# Nanobody designs against a Cucurbita AP-3 complex sigma-like subunit

Target, AP-3 complex subunit sigma-like from Cucurbita (possibly a single domain): MIRAVIVMNTQGKPRFAKFYDFQPIEKQLELIRSVYGVLCSRAENVSNFVEAESIFGPDSRLVYKHFATLYFVFVFNSSENELAMLDLIQG

Starting nanobody, numbered sequentially along its chain: QVQLQESGGGLVQPGGSLRLSCAASGTPIRFLLLGWYRQAPGKERELVASISFDDSTQYAESVEGRFTISRDNVKNTLYLQMNSLKPEDTAMYYCRDFWYNSWGQGTQVTVSS

Folding the sequences together gives this model.
């Protein structure tokens, strides 16, 4: 199950976000900033999959792609196949 | 680096309606997390309504069913439609952008018979 979609620029400014679970607006801000904090610290040659339990709670992972000037981020749980998620973000 | 300007406040009788506007400049409002706050004299500012990037909305219990937040991305303007107004709704109303923590100067709403 996809839990959130976040699109942000390389400075972490959101361009779009959708949270499929209810999130108060202050929590949405916190989640977006936490995702950026993880993304901006990663080396370029590591996996695009990240364990997201510390940000989104149990059974949470994310996948991201940096394309042009944007990060595209999908947050999902164990019901999603990683290869399918990778194909989705590349398509 | 977004500038916000509220308008549309005024004096209204109980049961009446007002629509507040918040004109934004500097950044398209579709890229902002936006909300309306109010502050009565001697009280703390409280969040009244908010709208997210996907246009989902949230309201304080005290106004749910009476107030509606919306935005027009073409006019770059946030709105608050206030219906069934009560004396307890009397306050200065502010719009806020959560990401840059920008505030407007406020518009006064007074509900009095």
């Amino acid at each position: 199950m996809i839990r959130a979609v976040i699109v942000m620029n390389t400075q972490g400014k959101p361009r779009f976000a959708k949270f499929y679970d209810f999130q108060p607006i202050e929590k949405q801000l916190e989640l977006i900033r936490s995702v950026y904090g993880v993304l901006c610290s990663r080396a370029e040659n590591v996996s695009n999959f990240v364990e997201a339990e510390s940000i989104f709670g149990p059974d949470s992972r994310l996948v991201y792609k940096h394309f042009a000037t944007l990060y595209f981020v999908f947050v999902f749980n164990s019901s999603e196949n990683e290869l399918a998620m990778l194909d989705l973000i590349q398509g | 680096q977004v500038q916000l300007q509220e308008s549309g406040g005024g004096l209204v009788q109980p049961g009446g309606s007002l629509r507040l506007s918040c004109a934004a400049s500097g950044t398209p409002i579709r890229f902002l997390l936006l909300g309306w706050y109010r502050q009565a004299p001697g009280k703390e500012r409280e969040l009244v309504a908010s709208i997210s990037f996907d246009d989902s909305t949230q309201y304080a219990e005290s106004v749910e069913g009476r107030f509606t937040i919306s935005r027009d991305n073409v006019k770059n303007t946030l709105y608050l439609q206030m219906n069934s107004l009560k004396p307890e709704d009397t306050a200065m109303y502010y719009c806020r952008d959560f990401w840059y923590n920008s505030w407007g100067q406020g518009t006064q709403v007074t509900v009095s018979s």

All structures and binding effects here came from computation rather than measurement.

## Design 1: L33V+D54S

In the starting binder, which served as the first template, Leu33 in CDR1 packed against the target's helical Ile25 and Leu29. Asp54 in CDR2 lay against the target's strand residues Phe16 and Lys18, forming a salt bridge with the lysine.

L33V+D54S left the binder with a much weaker predicted hold on the target. No reliable pose emerged. Valine has less reach than leucine and serine has no charge to pair with lysine, so either replacement could have been responsible. The template was unchanged.

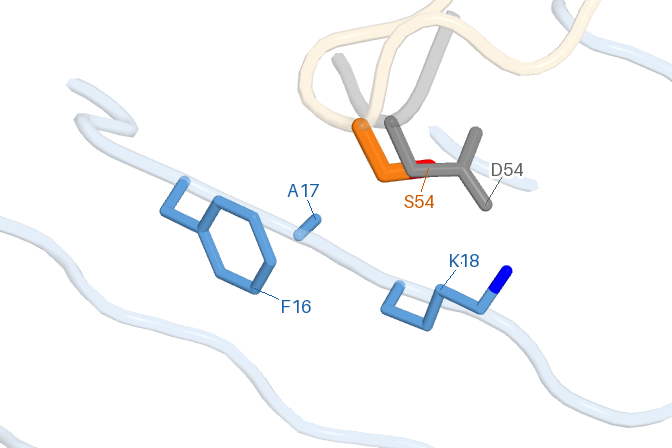
D54S near target Phe16, Ala17 and Lys18, with the old side chain in gray, the new one in orange and the target's residues in blue. Dashes in these pictures mark polar contacts in a single prediction; the text follows the consensus of the predictions, so the two can differ.

## Design 2: S52A+W99F

The binder's Ser52, in CDR2, hydrogen-bonded to target Gln28. Trp99 in CDR3 covered the target's loop residues Gly12, Lys13 and Pro14 and its helical Leu29, Ile32 and Arg33, and its backbone hydrogen-bonded to Arg33.

Binding under S52A+W99F was predicted to be severely impaired, and the binder could not be placed with confidence. Alanine lacks serine's hydroxyl, and phenylalanine's smaller ring may have been unable to span loop and helix. Neither replacement was kept.

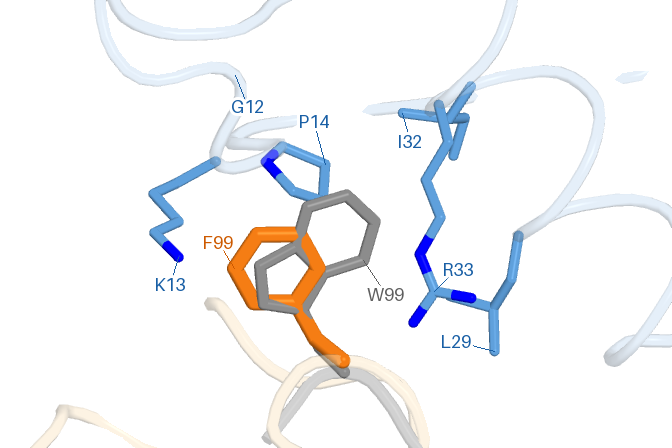
W99F among target Gly12, Lys13, Pro14, Leu29, Ile32 and Arg33.

## Design 3: L34Y+S52I

Leu34 in the binder's CDR1 only grazed target Ile25, while Ser52 supplied the hydrogen bond to target Gln28.

Together these replacements tended to worsen modelled binding greatly. With no dependable pose, there were no new contacts to inspect. Tyrosine may have been too bulky for position 34, or the branched, nonpolar isoleucine may have fitted poorly beside Gln28. The starting binder remained the template.

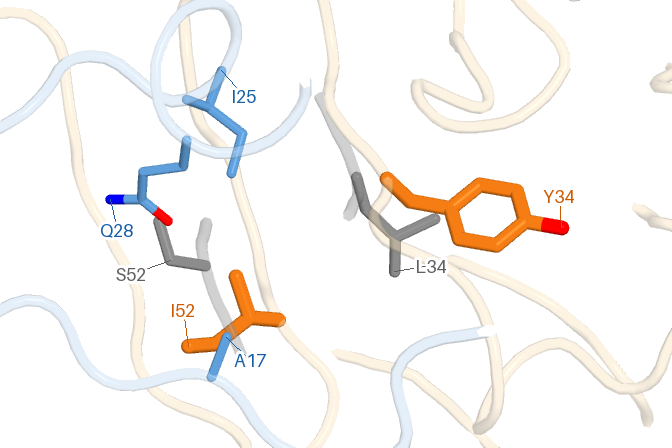
S52I and L34Y with target Ala17, Ile25 and Gln28.

## Design 4: L33M+Y100D

The binder's Leu33 rested on target Ile25 and Leu29, and Tyr100 in CDR3 packed against target Lys13.

L33M+Y100D probably left the binder gripping the target more tightly, according to the prediction. Met33 kept the leucine's contacts and also reached target Gln28, while Asp100 formed a salt bridge with Lys13. Elsewhere, the binder's Phe53 picked up target Arg15 and its Phe98 picked up target Leu29. A flexible hydrophobic chain suits a helix surface and an acid complements a lysine, so either replacement could have helped. Both were carried into the new template.

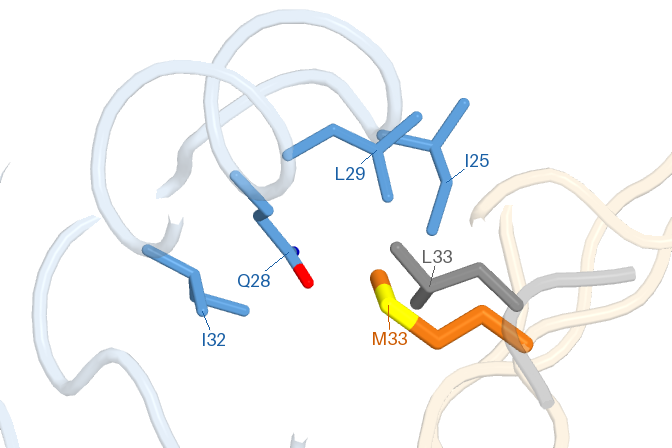
L33M beside target Ile25, Gln28, Leu29 and Ile32.

## Design 5: F31D+W99P

Phe31 in the binder's CDR1 packed on target Arg15. In this template, Trp99 touched target Lys13, Pro14, Leu29, Ile32 and Arg33.

Predicted binding under F31D+W99P was impaired. Asp31 merely brushed target Pro14. Pro99 kept the backbone hydrogen bond to Arg33 and packed only on Pro14 and Leu29, and the binder's Met33 and Phe98 both lost Leu29. Removing two aromatic side chains probably cost too much buried surface, and the template stood.

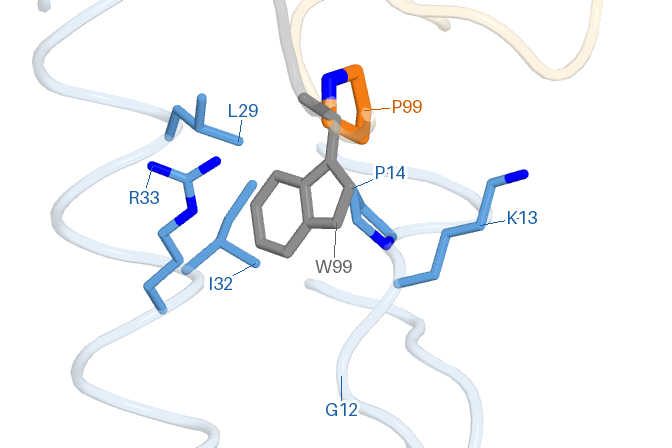
W99P with target Gly12, Lys13, Pro14, Leu29, Ile32 and Arg33.

## Design 6: F53L

Phe53 in the binder's CDR2 lay along target Pro14, Arg15, Phe16 and Ala17, where a loop runs into a strand.

This replacement tended to improve computed binding. Leu53 held Pro14, Phe16 and Ala17 but let go of Arg15. The binder's Met33 gained target Ile32 and Trp99 regained target Gly12, although Phe98 lost target Leu29 and Gln58 lost a hydrogen bond to the backbone of target Ile25. The smaller hydrophobic side chain may have let the neighboring loops settle more closely. F53L joined L33M+Y100D in the template.

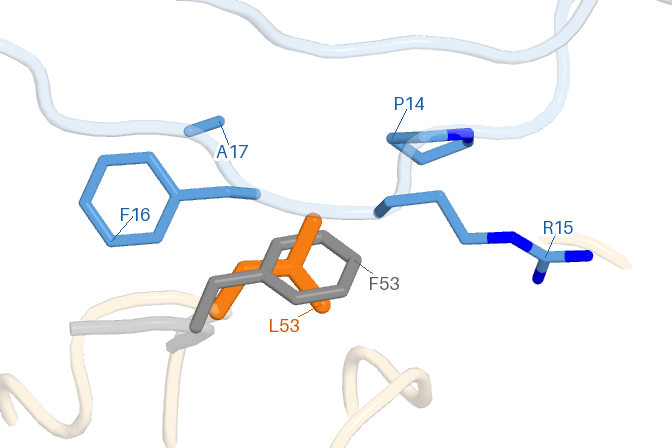
F53L against target Pro14, Arg15, Phe16 and Ala17.

## Design 7: D54F+W99V

The binder's Asp54 touched target Phe16 and paired with Lys18, while Trp99 stretched from the target's Gly12–Pro14 loop to its helix.

D54F+W99V left the binder far less tightly bound in the prediction. Phe54 still packed on Phe16 and Lys18 but could form no salt bridge. Val99 retained only Pro14 and the backbone hydrogen bond to Arg33. The binder's Ser52 also lost its bond to target Gln28, and Leu53 lost target Ala17. The missing charge and the missing ring were both plausible causes, and the pair was dropped.

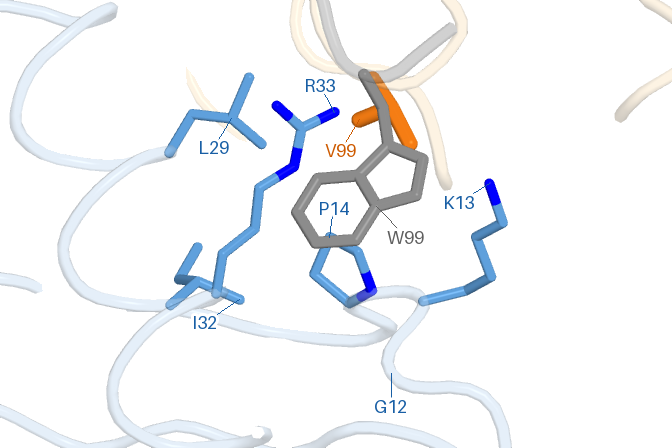
W99V with target Gly12, Lys13, Pro14, Leu29, Ile32 and Arg33.

## Design 8: Q58M

Gln58 in the binder's CDR2 packed on target Phe22 and hydrogen-bonded to the backbone of Gln23, both in a loop.

Binding under Q58M was predicted to be roughly preserved. Met58 gave up the hydrogen bond but packed on target Pro24 as well as Phe22. The extra nonpolar contact apparently offset the lost polar one. With no clear gain, the template kept Gln58.

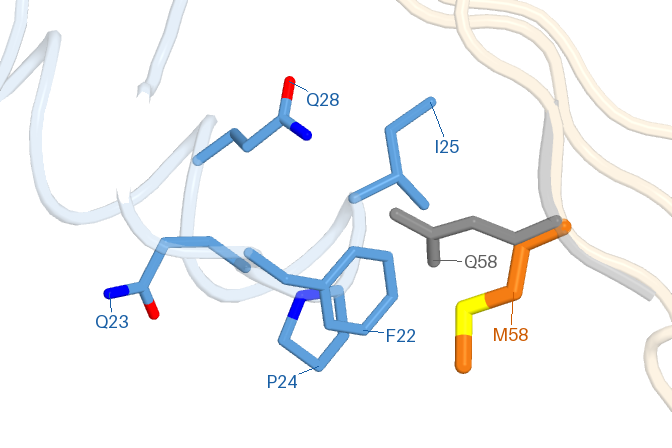
Q58M near target Phe22, Gln23, Pro24, Ile25 and Gln28.

## Design 9: L34F+L53Y

The binder's Leu34 made only glancing contact with target Ile25, and Leu53 sat on target Pro14, Phe16 and Ala17.

This pair tended to worsen predicted binding sharply. Phe34 found no lasting contact with the target. Tyr53 kept the leucine's partners and added target Ile32, which the binder's Met33 lost. Trp99 lost target Gly12, and Phe98 exchanged target Glu26 for Leu29. A ring at 53 may have undone the closer fit of design 6, while one at 34 may have disturbed the binder's own packing. Both leucines stayed.

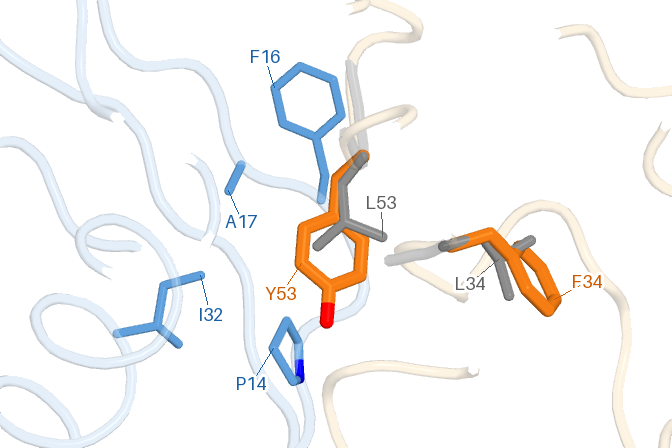
L53Y and L34F with target Pro14, Phe16, Ala17 and Ile32.

## Design 10: F31I+L53I

The binder's Phe31 leaned on target Arg15, next to the patch of Pro14, Phe16 and Ala17 covered by its Leu53.

F31I+L53I probably loosened the binder's hold, as modelled. Each isoleucine touched the same target residues as its predecessor. The binder's Asp54 lost target Phe16, while Gln58 gained target Pro24. These small shifts did not readily explain the decline, though branching close to the backbone may have spoiled the fit at either site. The template was retained.

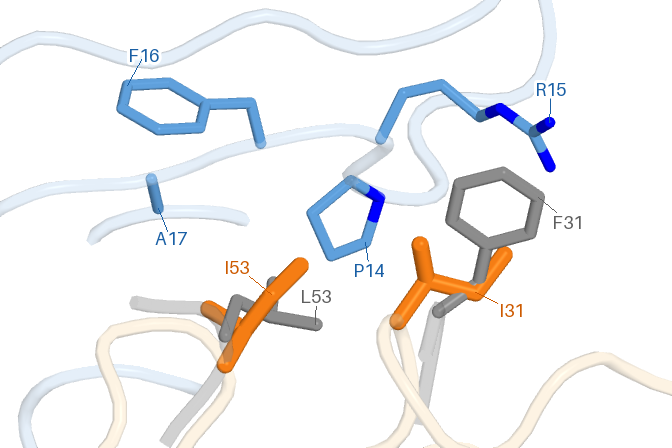
L53I and F31I along target Pro14, Arg15, Phe16 and Ala17.

## Design 11: W99K

The binder's Trp99 lay between the target's Gly12–Pro14 loop and its helical Leu29, Ile32 and Arg33.

Computed binding under W99K was drastically impaired, and no credible pose was found. As a lone replacement, it tied the loss to position 99. Lysine lacks the broad face of the indole ring, which probably mattered most, and its positive charge may also have been repelled by target Lys13 and Arg33. Trp99 was kept.

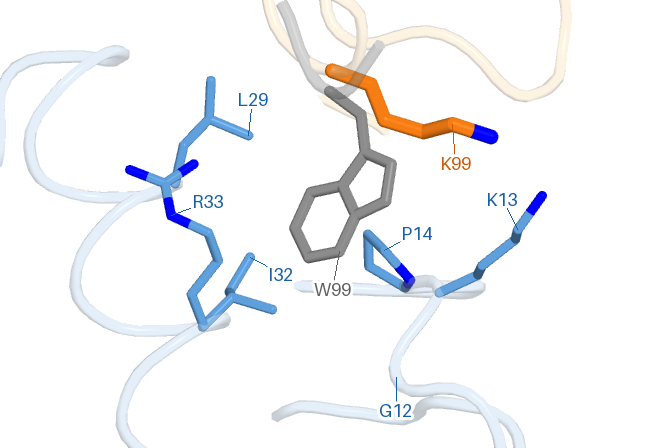
W99K amid target Gly12, Lys13, Pro14, Leu29, Ile32 and Arg33.

## Design 12: S50R

Ser50 in the binder's CDR2 packed against target Ile25.

The arginine replacement tended to weaken modelled binding. Arg50 still touched Ile25 and the binder's Phe98 gained target Leu29, but Met33 lost target Ile25, Gln28 and Ile32. The long, charged side chain seemed to crowd the methionine away from the helix. The template kept its serine.

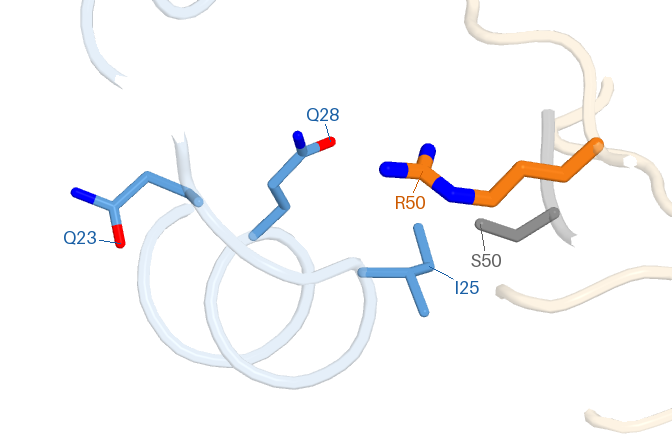
S50R beside target Gln23, Ile25 and Gln28.

## Design 13: F98Y

Phe98 in the binder's CDR3 rested on the target's helical Ile25 and Glu26.

F98Y left the binder holding on about as tightly in the prediction. Tyr98 packed on the same residues, suggesting that the ring did the work and the added hydroxyl was merely tolerated. The replacement was not carried forward.

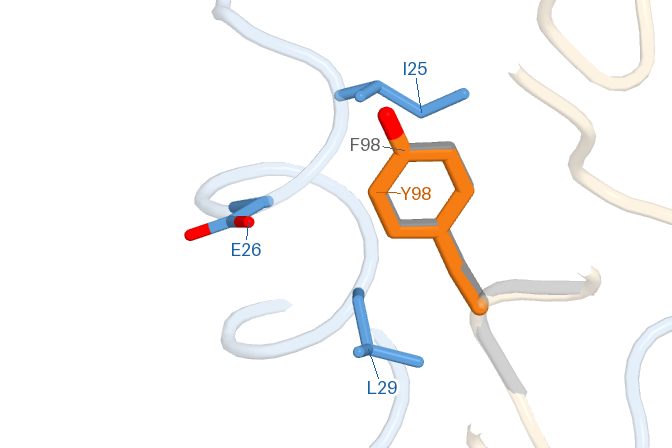
F98Y with target Ile25, Glu26 and Leu29.

## Design 14: M33V+L34Y

The binder's Met33 extended across target Ile25, Gln28, Leu29 and Ile32, whereas Leu34 scarcely reached Ile25.

Binding under M33V+L34Y was expected to be greatly impaired. Val33 touched only Ile25, and Tyr34 had no stable target contact. The binder lost its hydrogen bonds from Ser52 to target Gln28 and from Gln58 to the target's Gln23 backbone. Trp99 lost target Gly12, though Phe98 gained target Leu29. Valine looked too short for the helix face, but designs 3 and 9 also cast suspicion on a ring at 34. The template did not change.

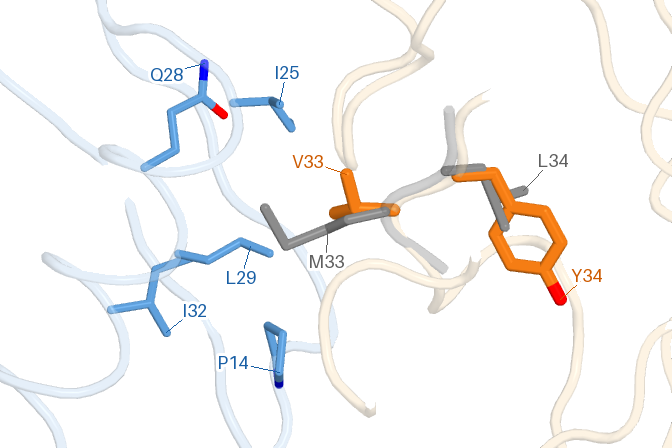
M33V and L34Y with target Pro14, Ile25, Gln28, Leu29 and Ile32.

## Design 15: F31D+W99N

The binder's Phe31 packed on target Arg15, and Trp99 combined broad side-chain packing with a backbone hydrogen bond to target Arg33.

These replacements tended to reduce predicted binding. This time Asp31 formed a salt bridge with Arg15, and the binder's Tyr37 gained a hydrogen bond to target Glu26. Asn99, however, kept only the backbone bond, and Leu53 lost target Ala17. The new polar contacts apparently could not make up for the lost aromatic packing, and neither replacement was adopted.

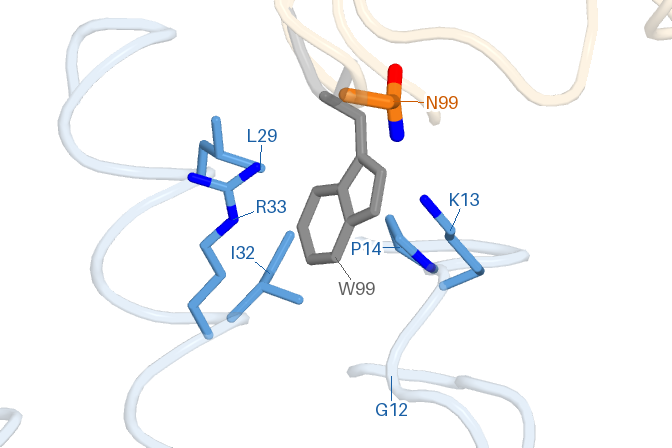
W99N near target Gly12, Lys13, Pro14, Leu29, Ile32 and Arg33.

## Design 16: R96H

Arg96 in the binder's CDR3 formed a salt bridge with target Glu26.

R96H probably left the binder attached just as firmly, going by the prediction. The shorter, mostly uncharged His96 made no persistent target contact. The salt bridge therefore seemed to contribute little, perhaps because water competed for both charges. Arg96 stayed in the template.

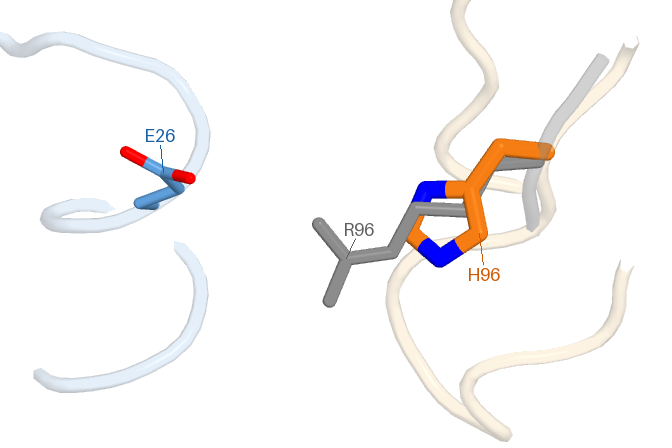
R96H near target Glu26.

## Design 17: L34A+S52Y

The binder's Leu34 was at the margin of target Ile25, and Ser52 hydrogen-bonded to target Gln28.

Modelled binding under L34A+S52Y was essentially preserved. Ala34 had no steady partner on the target, while Tyr52 traded the hydrogen bond for packing on target Phe22, Ile25 and Gln28. The binder's Phe98 gained target Leu29, but Met33 lost target Ile32, Ser50 lost Ile25, and Gln58 lost its bond to the target's Gln23 backbone. The ring's new packing may have balanced these losses. The template was left as it was.

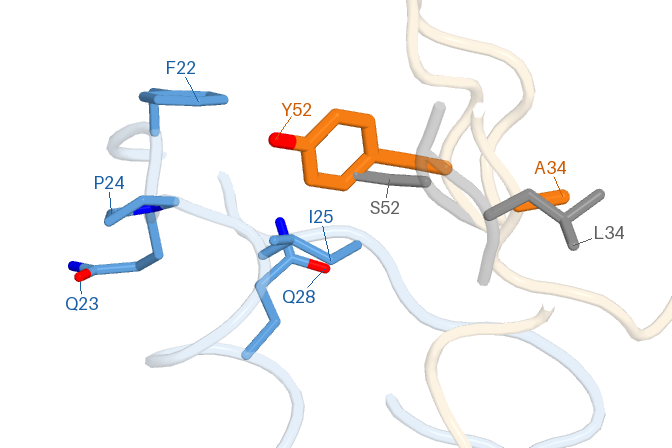
S52Y and L34A with target Phe22, Gln23, Pro24, Ile25 and Gln28.

## The resulting binder

The best was design 6, which carried L33M+F53L+Y100D. It was predicted to bind far better than the starting nanobody, with moderate confidence in the modelled interface.

Final sequence: QVQLQESGGGLVQPGGSLRLSCAASGTPIRFLMLGWYRQAPGKERELVASISLDDSTQYAESVEGRFTISRDNVKNTLYLQMNSLKPEDTAMYYCRDFWDNSWGQGTQVTVSS

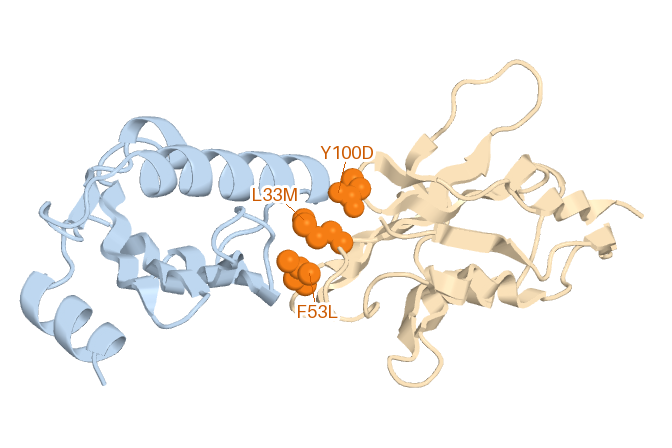
The whole final complex, with the target in pale blue, the binder in pale orange and the side chains that differ from the start as orange spheres.

## What this target wants from a binder

The predictions favored broad, largely hydrophobic packing across the target's Ile25–Arg33 helix and the loop and strand running from Gly12 to Lys18. The binder's Trp99 bridged these surfaces, and every design that replaced it fared worse, even when the backbone hydrogen bond survived, although only W99K tested the position alone. Leucine was favored over phenylalanine at binder position 53, against target Pro14, Phe16 and Ala17. A long, flexible methionine at 33 suited the helix, but it arrived together with Asp100, whose salt bridge to target Lys13 was not evident in the final model.

Around this core, the predictions favored a small residue at binder position 50 and, less certainly, an acid at 54 facing target Lys18 and phenylalanine at 31 against target Arg15. There was more freedom elsewhere in the binder, which tolerated methionine at 58, histidine at 96, tyrosine at 98, and tyrosine at 52 when paired with alanine at 34.

The clearest things to avoid were lysine at 99 and arginine at 50. Other substitutes for Trp99, valine at 33, aromatic rings at 34, alanine or isoleucine at 52, and tyrosine or isoleucine at 53 appeared only in designs with weaker predicted binding, but always beside a second replacement, so their individual costs remained uncertain.